# Designing an antibody against a DUF4224 domain-containing protein

The starting design is an antibody Fv, a pair of heavy and light variable domains, with no reliably modelled position on its target, a DUF4224 domain-containing protein. Every structure and effect described here is a model's prediction, plausible but untested by experiment.

Target: MYLTAEQLSELTGLRPNQRAAIRRWLASRGWVFTTSATGFPQVLTRYHDARMMGQIAASQEQAAEIEPNYGAFAK

Starting design: VH: EVQLQQSGTVLARPGASVKMSCKASGYSFTLYAIHWVKQRPGQGLEWIGTIGPLSGSTSYNQKFKGKAKLTAVTSASTAYMEVSSLTNEDSAVYYCTRGSYSYDIGLEYWGQGTSVTVSS VL: DVLMTQTPLSLPVSLGDQASISCRSSQSLLHSNGDNLLEWYLQKPGQSPKLLIYKVSNRFSGVPDRFSGSGSGTDFTLKISRVEAEDLGVYYCFQNYNGFTFGGGTKLEIK

Predicted complex (target, then binder):
């Protein structure tokens, strides 16, 4: 479902519990994520893979791919 | 240190298949996509396809659908490409390459290439 | 598919010359976030390709400042201000905006 703290740590080079720093790292590079009630950044594994495969740009249009109201016709 | 070590030179006959490997080290294999690139002798570079080792998702250049098959074994940190129904047009060096943490930073690390020669 | 056309095919130079390599795409590489998703690679004889430039003008780590990239939309240029022997090889442009496509290559060689 979501990347683990260890996977986020490896991706960012930050320690797994540096929640605010990880969120800033993700936001500054245009990653789409949500935040848990405890402040932990939540990145979907499907989104991570699509981004690493060059299928998702760092834009608001890519954020809509995760939300139910985004359609295949949003071009 | 990130390294991509590819399997050795292959001599094959027309109609056969070849399966080559790309062993990754120095990073978490499941965090980054592996791309495959073809280069015929004296020719340019051609993107074949991509595999996301965390999900196993694949994306192919339409030209190579049905010709190339990408797989990965995460426990061995190894990506594979199988090229089927070999012809002389498949004689090439095949590279694996790892993308970066972001789509906006390109193909950062490259394997040394696997040479495939198809001859009758 | 996005087609990538490089010119010239071969670029003979003397050491110390400026060199300029052109890349044209069949469709705009401009992403909605304002970035053009265009990269440059160098392949030296007998070696794997190496990344030089990403997002048109950003030099990858370790790339000398004599390499510079420019352009937008469909027209892009790589310039080398003073060619050195280590710069010889084949240069490729590459797009990752819509699928993935390499240009046909430009061979930089001593005349």
């Amino acid at each position: 479902m979501y990347l683990t703290a260890e996977q986020l740590s490896e991706l960012t080079g930050l320690r797994p519990n540096q929640r605010a720093a990880i969120r800033r790292w993700l936001a500054s590079r245009g990653w789409v994520f949500t935040t848990s009630a405890t402040g932990f950044p939540q990145v979907l594994t499907r989104y991570h893979d699509a981004r690493m495969m060059g299928q998702i740009a760092a834009s608001q249009e890519q954020a809509a791919e995760i939300e139910p109201n985004y359609g295949a016709f949003a071009k | 240190e990130v390294q991509l070590q590819q399997s050795g030179t292959v001599l094959a006959r027309p109609g056969a298949s070849v399966k080559m490997s790309c062993k990754a080290s120095g990073y978490s294999f499941t965090l980054y996509a592996i791309h495959w690139v073809k280069q015929r002798p004296g020719q340019g570079l051609e993107w074949i396809g991509t595999i996301g080792p965390l999900s196993g998702s694949t994306s192919y250049n339409q030209k190579f659908k049905g010709k190339a098959k990408l797989t990965a074994v995460t426990s061995a940190s190894t990506a594979y490409m199988e090229v089927s129904s070999l012809t002389n047009e498949d004689s090439a060096v095949y590279y694996c390459t790892r993308g970066s943490y972001s789509y906006d930073i390109g193909l950062e690390y490259w394997g040394q290439g696997t040479s495939v020669t198809v001859s009758s | 598919d996005v087609l990538m056309t490089q010119t010239p095919l071969s670029l003979p130079v003397s050491l110390g010359d400026q060199a300029s390599i052109s890349c044209r795409s069949s469709q705009s590489l401009l992403h909605s976030n304002g970035d053009n998703l265009l990269e440059w690679y160098l392949q030296k004889p007998g070696q794997s390709p190496k990344l030089l430039i990403y997002k048109v003008s950003n030099r990858f780590s370790g790339v000398p400042d004599r390499f510079s990239g420019s352009g937008s939309g469909t027209d892009f240029t790589l310039k080398i201000s003073r060619v050195e022997a280590e710069d010889l090889g084949v240069y490729y442009c590459f797009q990752n905006y819509n699928g993935f496509t390499f240009g046909g290559g430009t061979k930089l060689e001593i005349k």

Residues are numbered sequentially along each chain, without a standard antibody scheme. Antibody residues are marked heavy or light, and the CDRs are their binding loops. Each round makes one or more replacements in the best design so far.

## The heavy and light binding loops

Round 1. What does heavy A33P, in CDR-H1, do to predicted binding?

Result: It is predicted to be tolerated. Proline restricts the backbone and removes its hydrogen bond donor, but the antibody finds no settled position with either residue. The starting design stays.

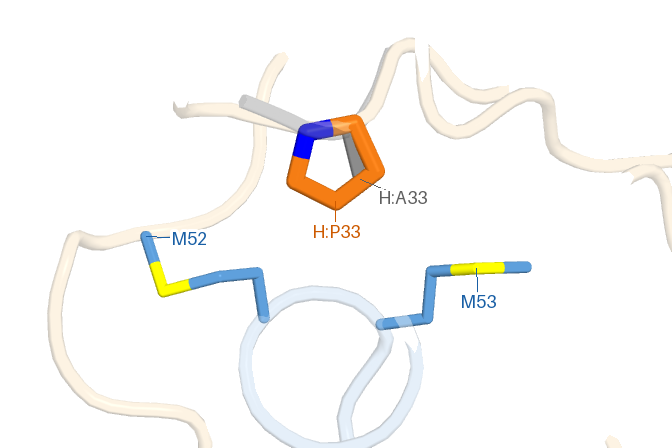
Heavy A33P with target M52 and M53, showing the old side chain in gray, the new one in orange and target residues in blue. Here and below, any dashes link polar atoms that lie close in one sampled model; the text goes by what most predictions agree on, which may be fewer bonds.

Round 2. How does light S32F, in CDR-L1, compare?

Result: Computed binding is essentially unchanged. An aromatic ring offers more nonpolar surface than serine, yet the placement remains too uncertain to assign it a partner. Serine is kept.

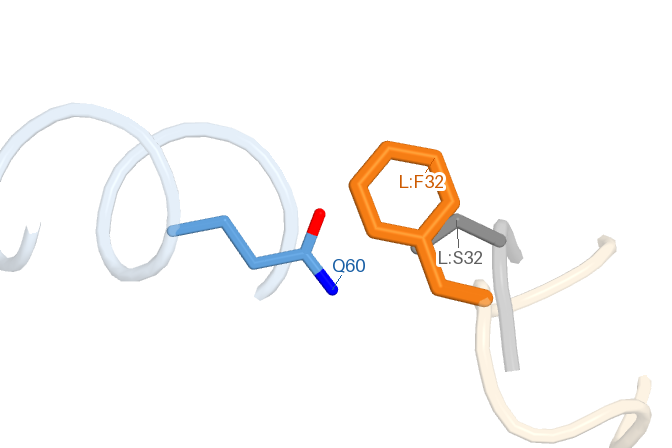
Light S32F with target Q60, the old binder superimposed on the new pose.

Round 3. What happens when heavy Y101I in CDR-H3 joins light N96Q and light F100L in CDR-L3?

Result: The variant is about level by the score. Two rings become aliphatic side chains and an amide grows longer, with no dependable interface before or after. None is carried forward.

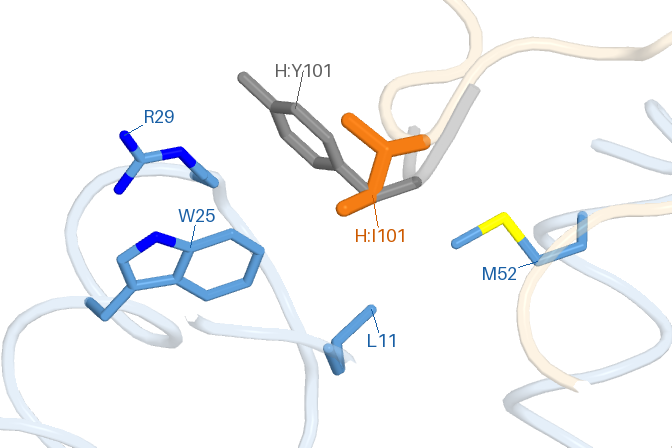
Heavy Y101I with target L11, W25, R29 and M52.

Round 4. What is the effect of heavy S28D, in CDR-H1?

Result: Predicted binding stays about the same. Heavy D28 makes a backbone hydrogen bond to target E10, but also puts a negative charge beside that glutamate. The two effects may offset each other, and serine stays.

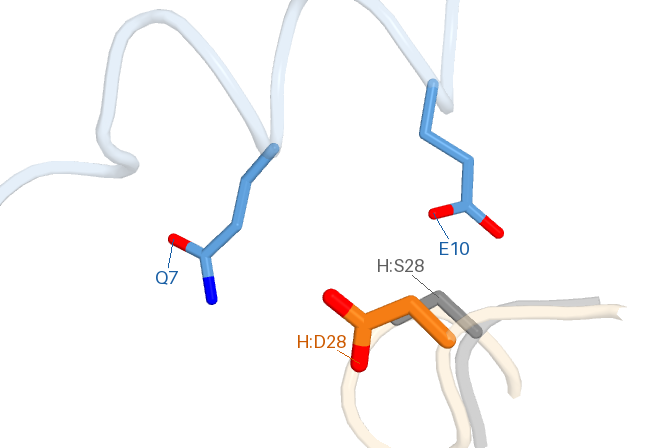
Heavy S28D with target Q7 and E10.

Round 5. How does heavy L31K, in the same loop, fare?

Result: The variant is expected to be a weaker binder. A branched hydrocarbon gives way to a flexible, charged side chain, which is harder to bury. Neither design docks convincingly, so contacts cannot explain the decline. Leucine is retained.

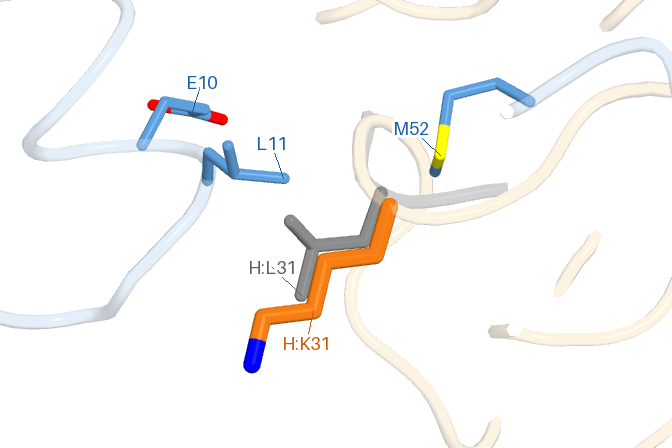
Heavy L31K with target E10, L11 and M52, the old binder superimposed on the new pose.

Round 6. What follows from light S32R?

Result: Computed binding hardly moves. Like phenylalanine before it, arginine leaves the antibody without a settled position, so neither bulk nor positive charge shows a benefit here. The starting design remains the best so far.

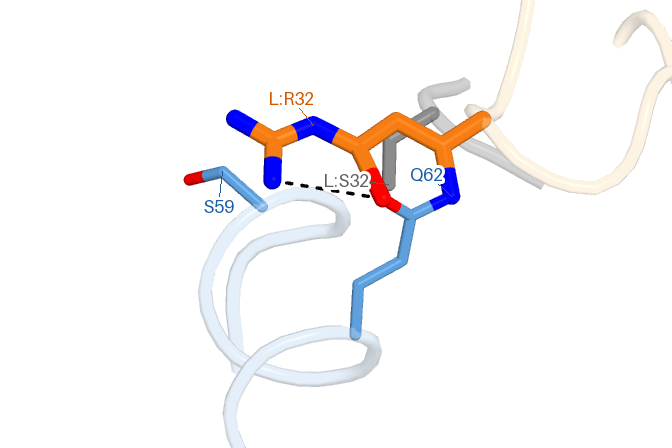
Light S32R with target S59 and Q62, the old binder superimposed on the new pose.

## CDR-H2 and its neighbouring loops

Round 7. What does heavy S55L, in CDR-H2, do?

Result: Computed binding goes up. Where the serine design had no defined placement, heavy L55 rests against R46 and D49 on a target helix. Both are charged, but the carbon portions of their side chains can support a leucine, which probably helps anchor the loop. This becomes the best design so far.

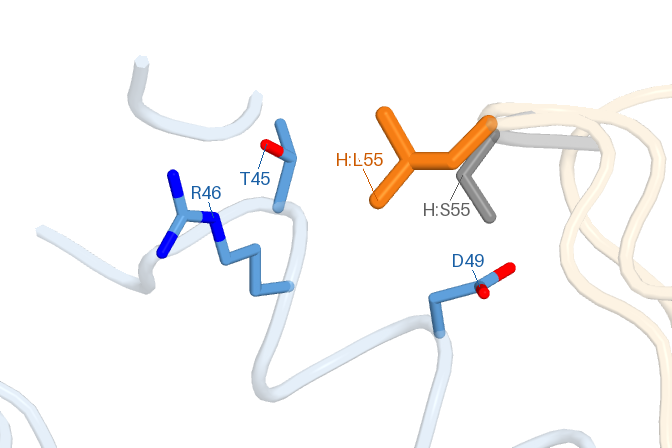
Heavy S55L with target T45, R46 and D49.

Round 8. How does heavy Y103K, in CDR-H3, affect that design?

Result: The replacement is predicted to be tolerated. The tyrosine only grazes target R29, and the lysine has no lasting partner. Elsewhere, light S32 gains a hydrogen bond to target Q60 and light Y97 meets target I56, while heavy S57 leaves target M53 and heavy Y101 leaves target R51. These exchanges appear to balance, and the replacement is set aside.

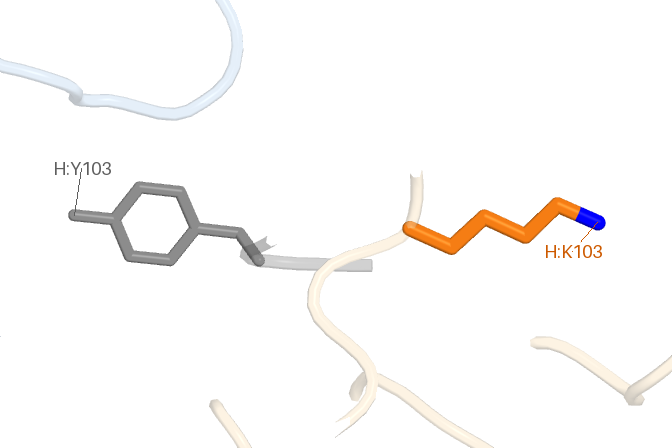
Heavy Y103K, with the old binder superimposed on the new pose and no target residue close enough to draw.

Round 9. What comes of combining heavy S59Y in CDR-H2, heavy Y101F in CDR-H3 and light H31L in CDR-L1?

Result: Together they are predicted to be damaging. Beforehand, heavy Y101 lies against target R51, M52 and I56, heavy S59 brushes target M53 and Q55, and light H31 brushes target I56 and Q60. Afterwards the placement is uncertain. Added bulk at heavy 59 or the loss of polar groups at the other two positions could be responsible. All three are dropped.

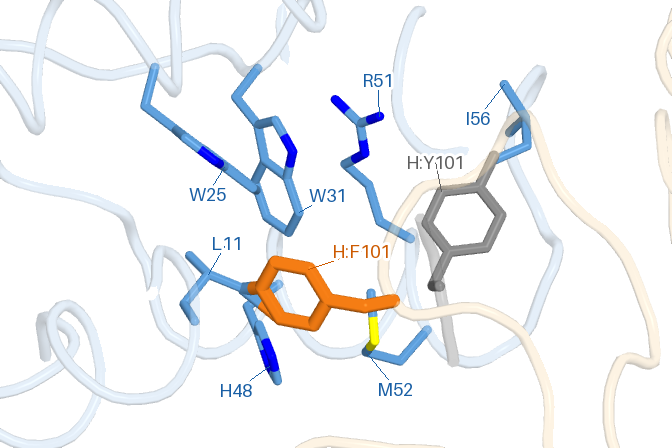
Heavy Y101F with target W31, H48, R51, M52 and I56 among the surrounding residues.

Round 10. What about heavy A33V in CDR-H1, with heavy G52D and heavy S59F in CDR-H2?

Result: This variant is expected to be a much weaker binder. Heavy A33 had nestled against target M52 and M53, with heavy G52 just reaching target D49 and M53, and heavy S59 skimming target M53 and Q55. The variant has no reliable position. Three larger side chains may crowd the methionines, and the aspartate may repel target D49, though no single cause is isolated. The set is discarded.

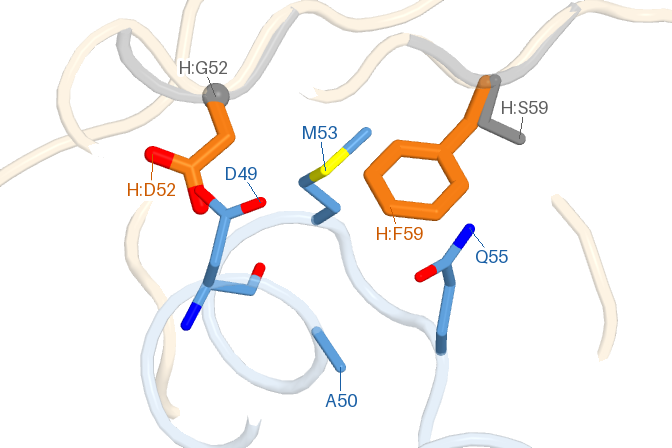
Heavy S59F and heavy G52D with target D49, A50, M53 and Q55, the variant superimposed on the earlier design's pose.

## The rim of the interface

Round 11. What is the effect of heavy T30K, in CDR-H1?

Result: The new design is superior by the score. The threonine has only a glancing contact with target H48, whereas the lysine reaches lightly to target Q7 and E10. A positive charge near that glutamate plausibly helps, although the contact is slight at this stage. Light S32 also gains a hydrogen bond to target Q60, and heavy Y101 loses its packing on target R51. Heavy K30 is carried forward alongside heavy L55.

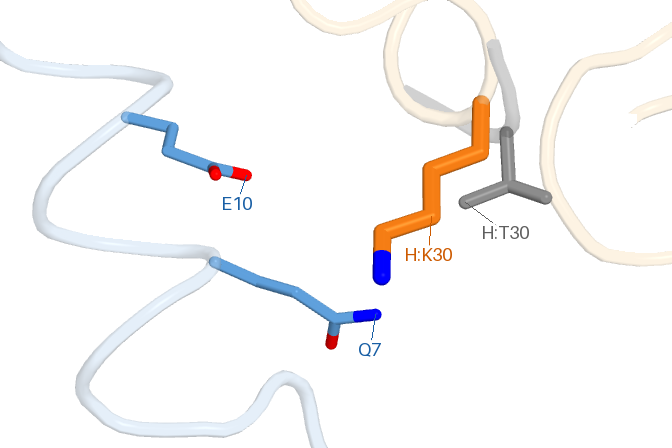
Heavy T30K with target Q7 and E10.

Round 12. How does heavy S57L, in CDR-H2, compare?

Result: It is predicted to be advantageous. The serine hydrogen-bonds to target D49 and touches target M53. Leucine gives up that bond, keeps the methionine contact and extends to I66 and P68 in a target loop. Heavy L31 now meets target H48, and heavy L55 gains contact with target T45 and a backbone hydrogen bond to target D49, while light S32 loses its bond to target Q60. Covering more nonpolar surface seems to outweigh the lost bonds, and the replacement is kept.

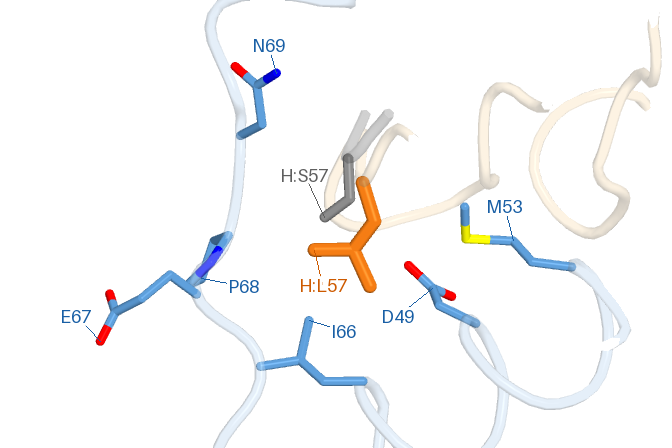
Heavy S57L with target D49, M53, I66 and P68 among the nearby residues, the old binder superimposed on the new pose.

## Around the target's methionines and the adjoining surface

Round 13. What happens with heavy G56L in CDR-H2, plus light N96D and light F100T in CDR-L3?

Result: Computed binding goes down sharply. Heavy G56 lies lightly against target D49, N69, A72 and F73, and leucine retains only the touch on D49. Light N96 grazes target G54 and I56, while aspartate presses on G54. Light F100 skims target M53 and G54, while threonine has no steady partner.

The antibody also shifts. Heavy Y101 gains target L11 and light Y97 forms a backbone hydrogen bond with target I56, but heavy L31 loses its packing on target L11 and H48 and its backbone bond to H48. That displacement may explain the decline, though it cannot be pinned on one replacement. None is kept.

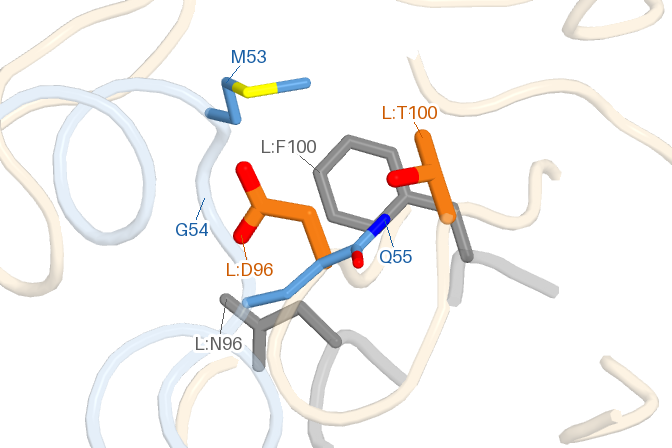
Light N96D and light F100T with target M53, G54 and Q55.

Round 14. What do heavy H35F in CDR-H1, and heavy S102D and heavy Y103K in CDR-H3, do together?

Result: The variant is expected to be a stronger binder. Heavy F35 meets target M53 as the histidine did, but with a less polar ring that should suit methionine. Heavy S102 had only brushed target R29, whereas heavy D102 makes a backbone hydrogen bond to target W31 and lies against target M52. Heavy K103 just reaches target R29, where the tyrosine now has no stable contact, and light N96 gains a hydrogen bond to the backbone of target G54.

Heavy Y103K alone made little difference in round 8, which points toward the other two, but that was in an earlier design and the credit remains shared. All three enter the best design so far.

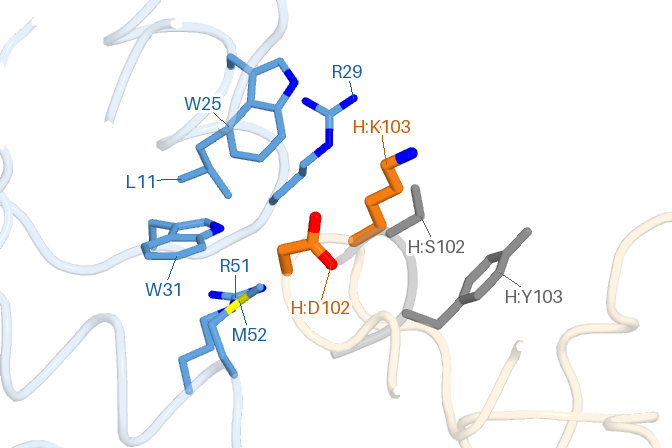
Heavy S102D and heavy Y103K with target R29, W31, R51 and M52 among the nearby residues, the old binder superimposed on the new pose.

Round 15. What follows from heavy I51M and heavy L55F in CDR-H2, with heavy D102E in CDR-H3?

Result: The combination is far inferior by the score. Heavy M51 adds target A72 to the isoleucine's contact with target F73. Heavy F55 keeps target T45, R46 and the backbone bond to D49, but trades packing on D49 for P68. Heavy E102 keeps target M52 and gains L11, but loses the backbone bond to W31.

Elsewhere, heavy S28 gains a hydrogen bond to target E10, heavy L54 meets target L3, and the heavy G56 backbone bonds to target D49. Heavy L31, however, loses target Q7, L11 and H48. As in round 13, the new contacts apparently fail to make up for unseating this leucine. All three replacements are dropped.

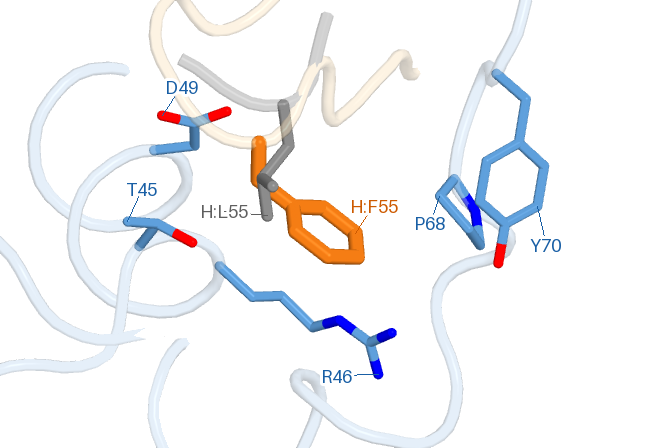
Heavy L55F with target T45, R46, D49, P68 and Y70.

## The whole interface

The overall best design comes from round 14. It carries heavy T30K, H35F, S55L, S57L, S102D and Y103K, with the light chain unchanged. It is expected to be a much stronger binder than the start, and its interface is modelled with confidence.

Final design: VH: EVQLQQSGTVLARPGASVKMSCKASGYSFKLYAIFWVKQRPGQGLEWIGTIGPLLGLTSYNQKFKGKAKLTAVTSASTAYMEVSSLTNEDSAVYYCTRGSYDKDIGLEYWGQGTSVTVSS VL: DVLMTQTPLSLPVSLGDQASISCRSSQSLLHSNGDNLLEWYLQKPGQSPKLLIYKVSNRFSGVPDRFSGSGSGTDFTLKISRVEAEDLGVYYCFQNYNGFTFGGGTKLEIK

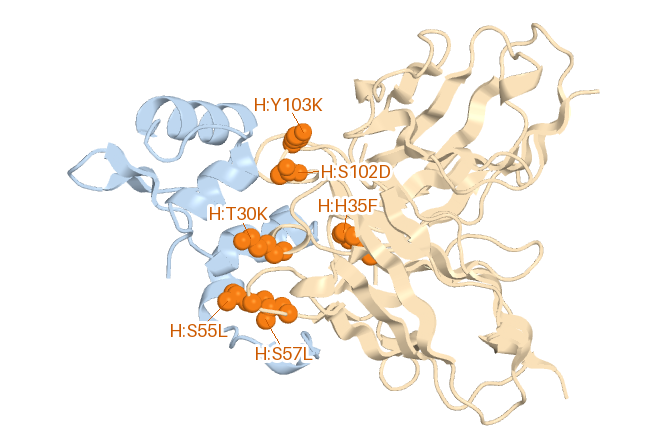
The final complex, with the target in pale blue, the binder in pale orange and side chains that differ from the start as orange spheres.

## What this target wants from a binder

The predictions favor close, largely nonpolar cover of the target helix running from T45 to M53. Heavy A33, F35, T50 and L57 surround target M53, while heavy Y32, P53 and D102 meet target M52. Leucines at heavy 54 and 55 lie along the helix and hydrogen-bond to target D49 through their backbones. Heavy L57 extends the cover to target I66, and heavy L31 spans target Q7, E10, L11 and H48.

Around this centre, the model favors complementary charges and backbone bonds. Heavy K30 forms a salt bridge with target E10, and heavy D104 forms one with target R51. Heavy Y101 and D102 make backbone hydrogen bonds to target R51 and W31, respectively. Heavy I51 and framework residues heavy T71 and A72 hold the target's A72 to A74 stretch, while light H31, N96, Y97 and F100 cover the edge at target G54 and A57.

The predictions argue against lysine at heavy 31 and against changes that pull its leucine off the target, and an acid at heavy 28, beside target E10, brings no gain. They also suggest keeping heavy 33, 52, 56 and 59 small and leaving heavy L55 and D102 as they are, although those warnings rest on combined replacements.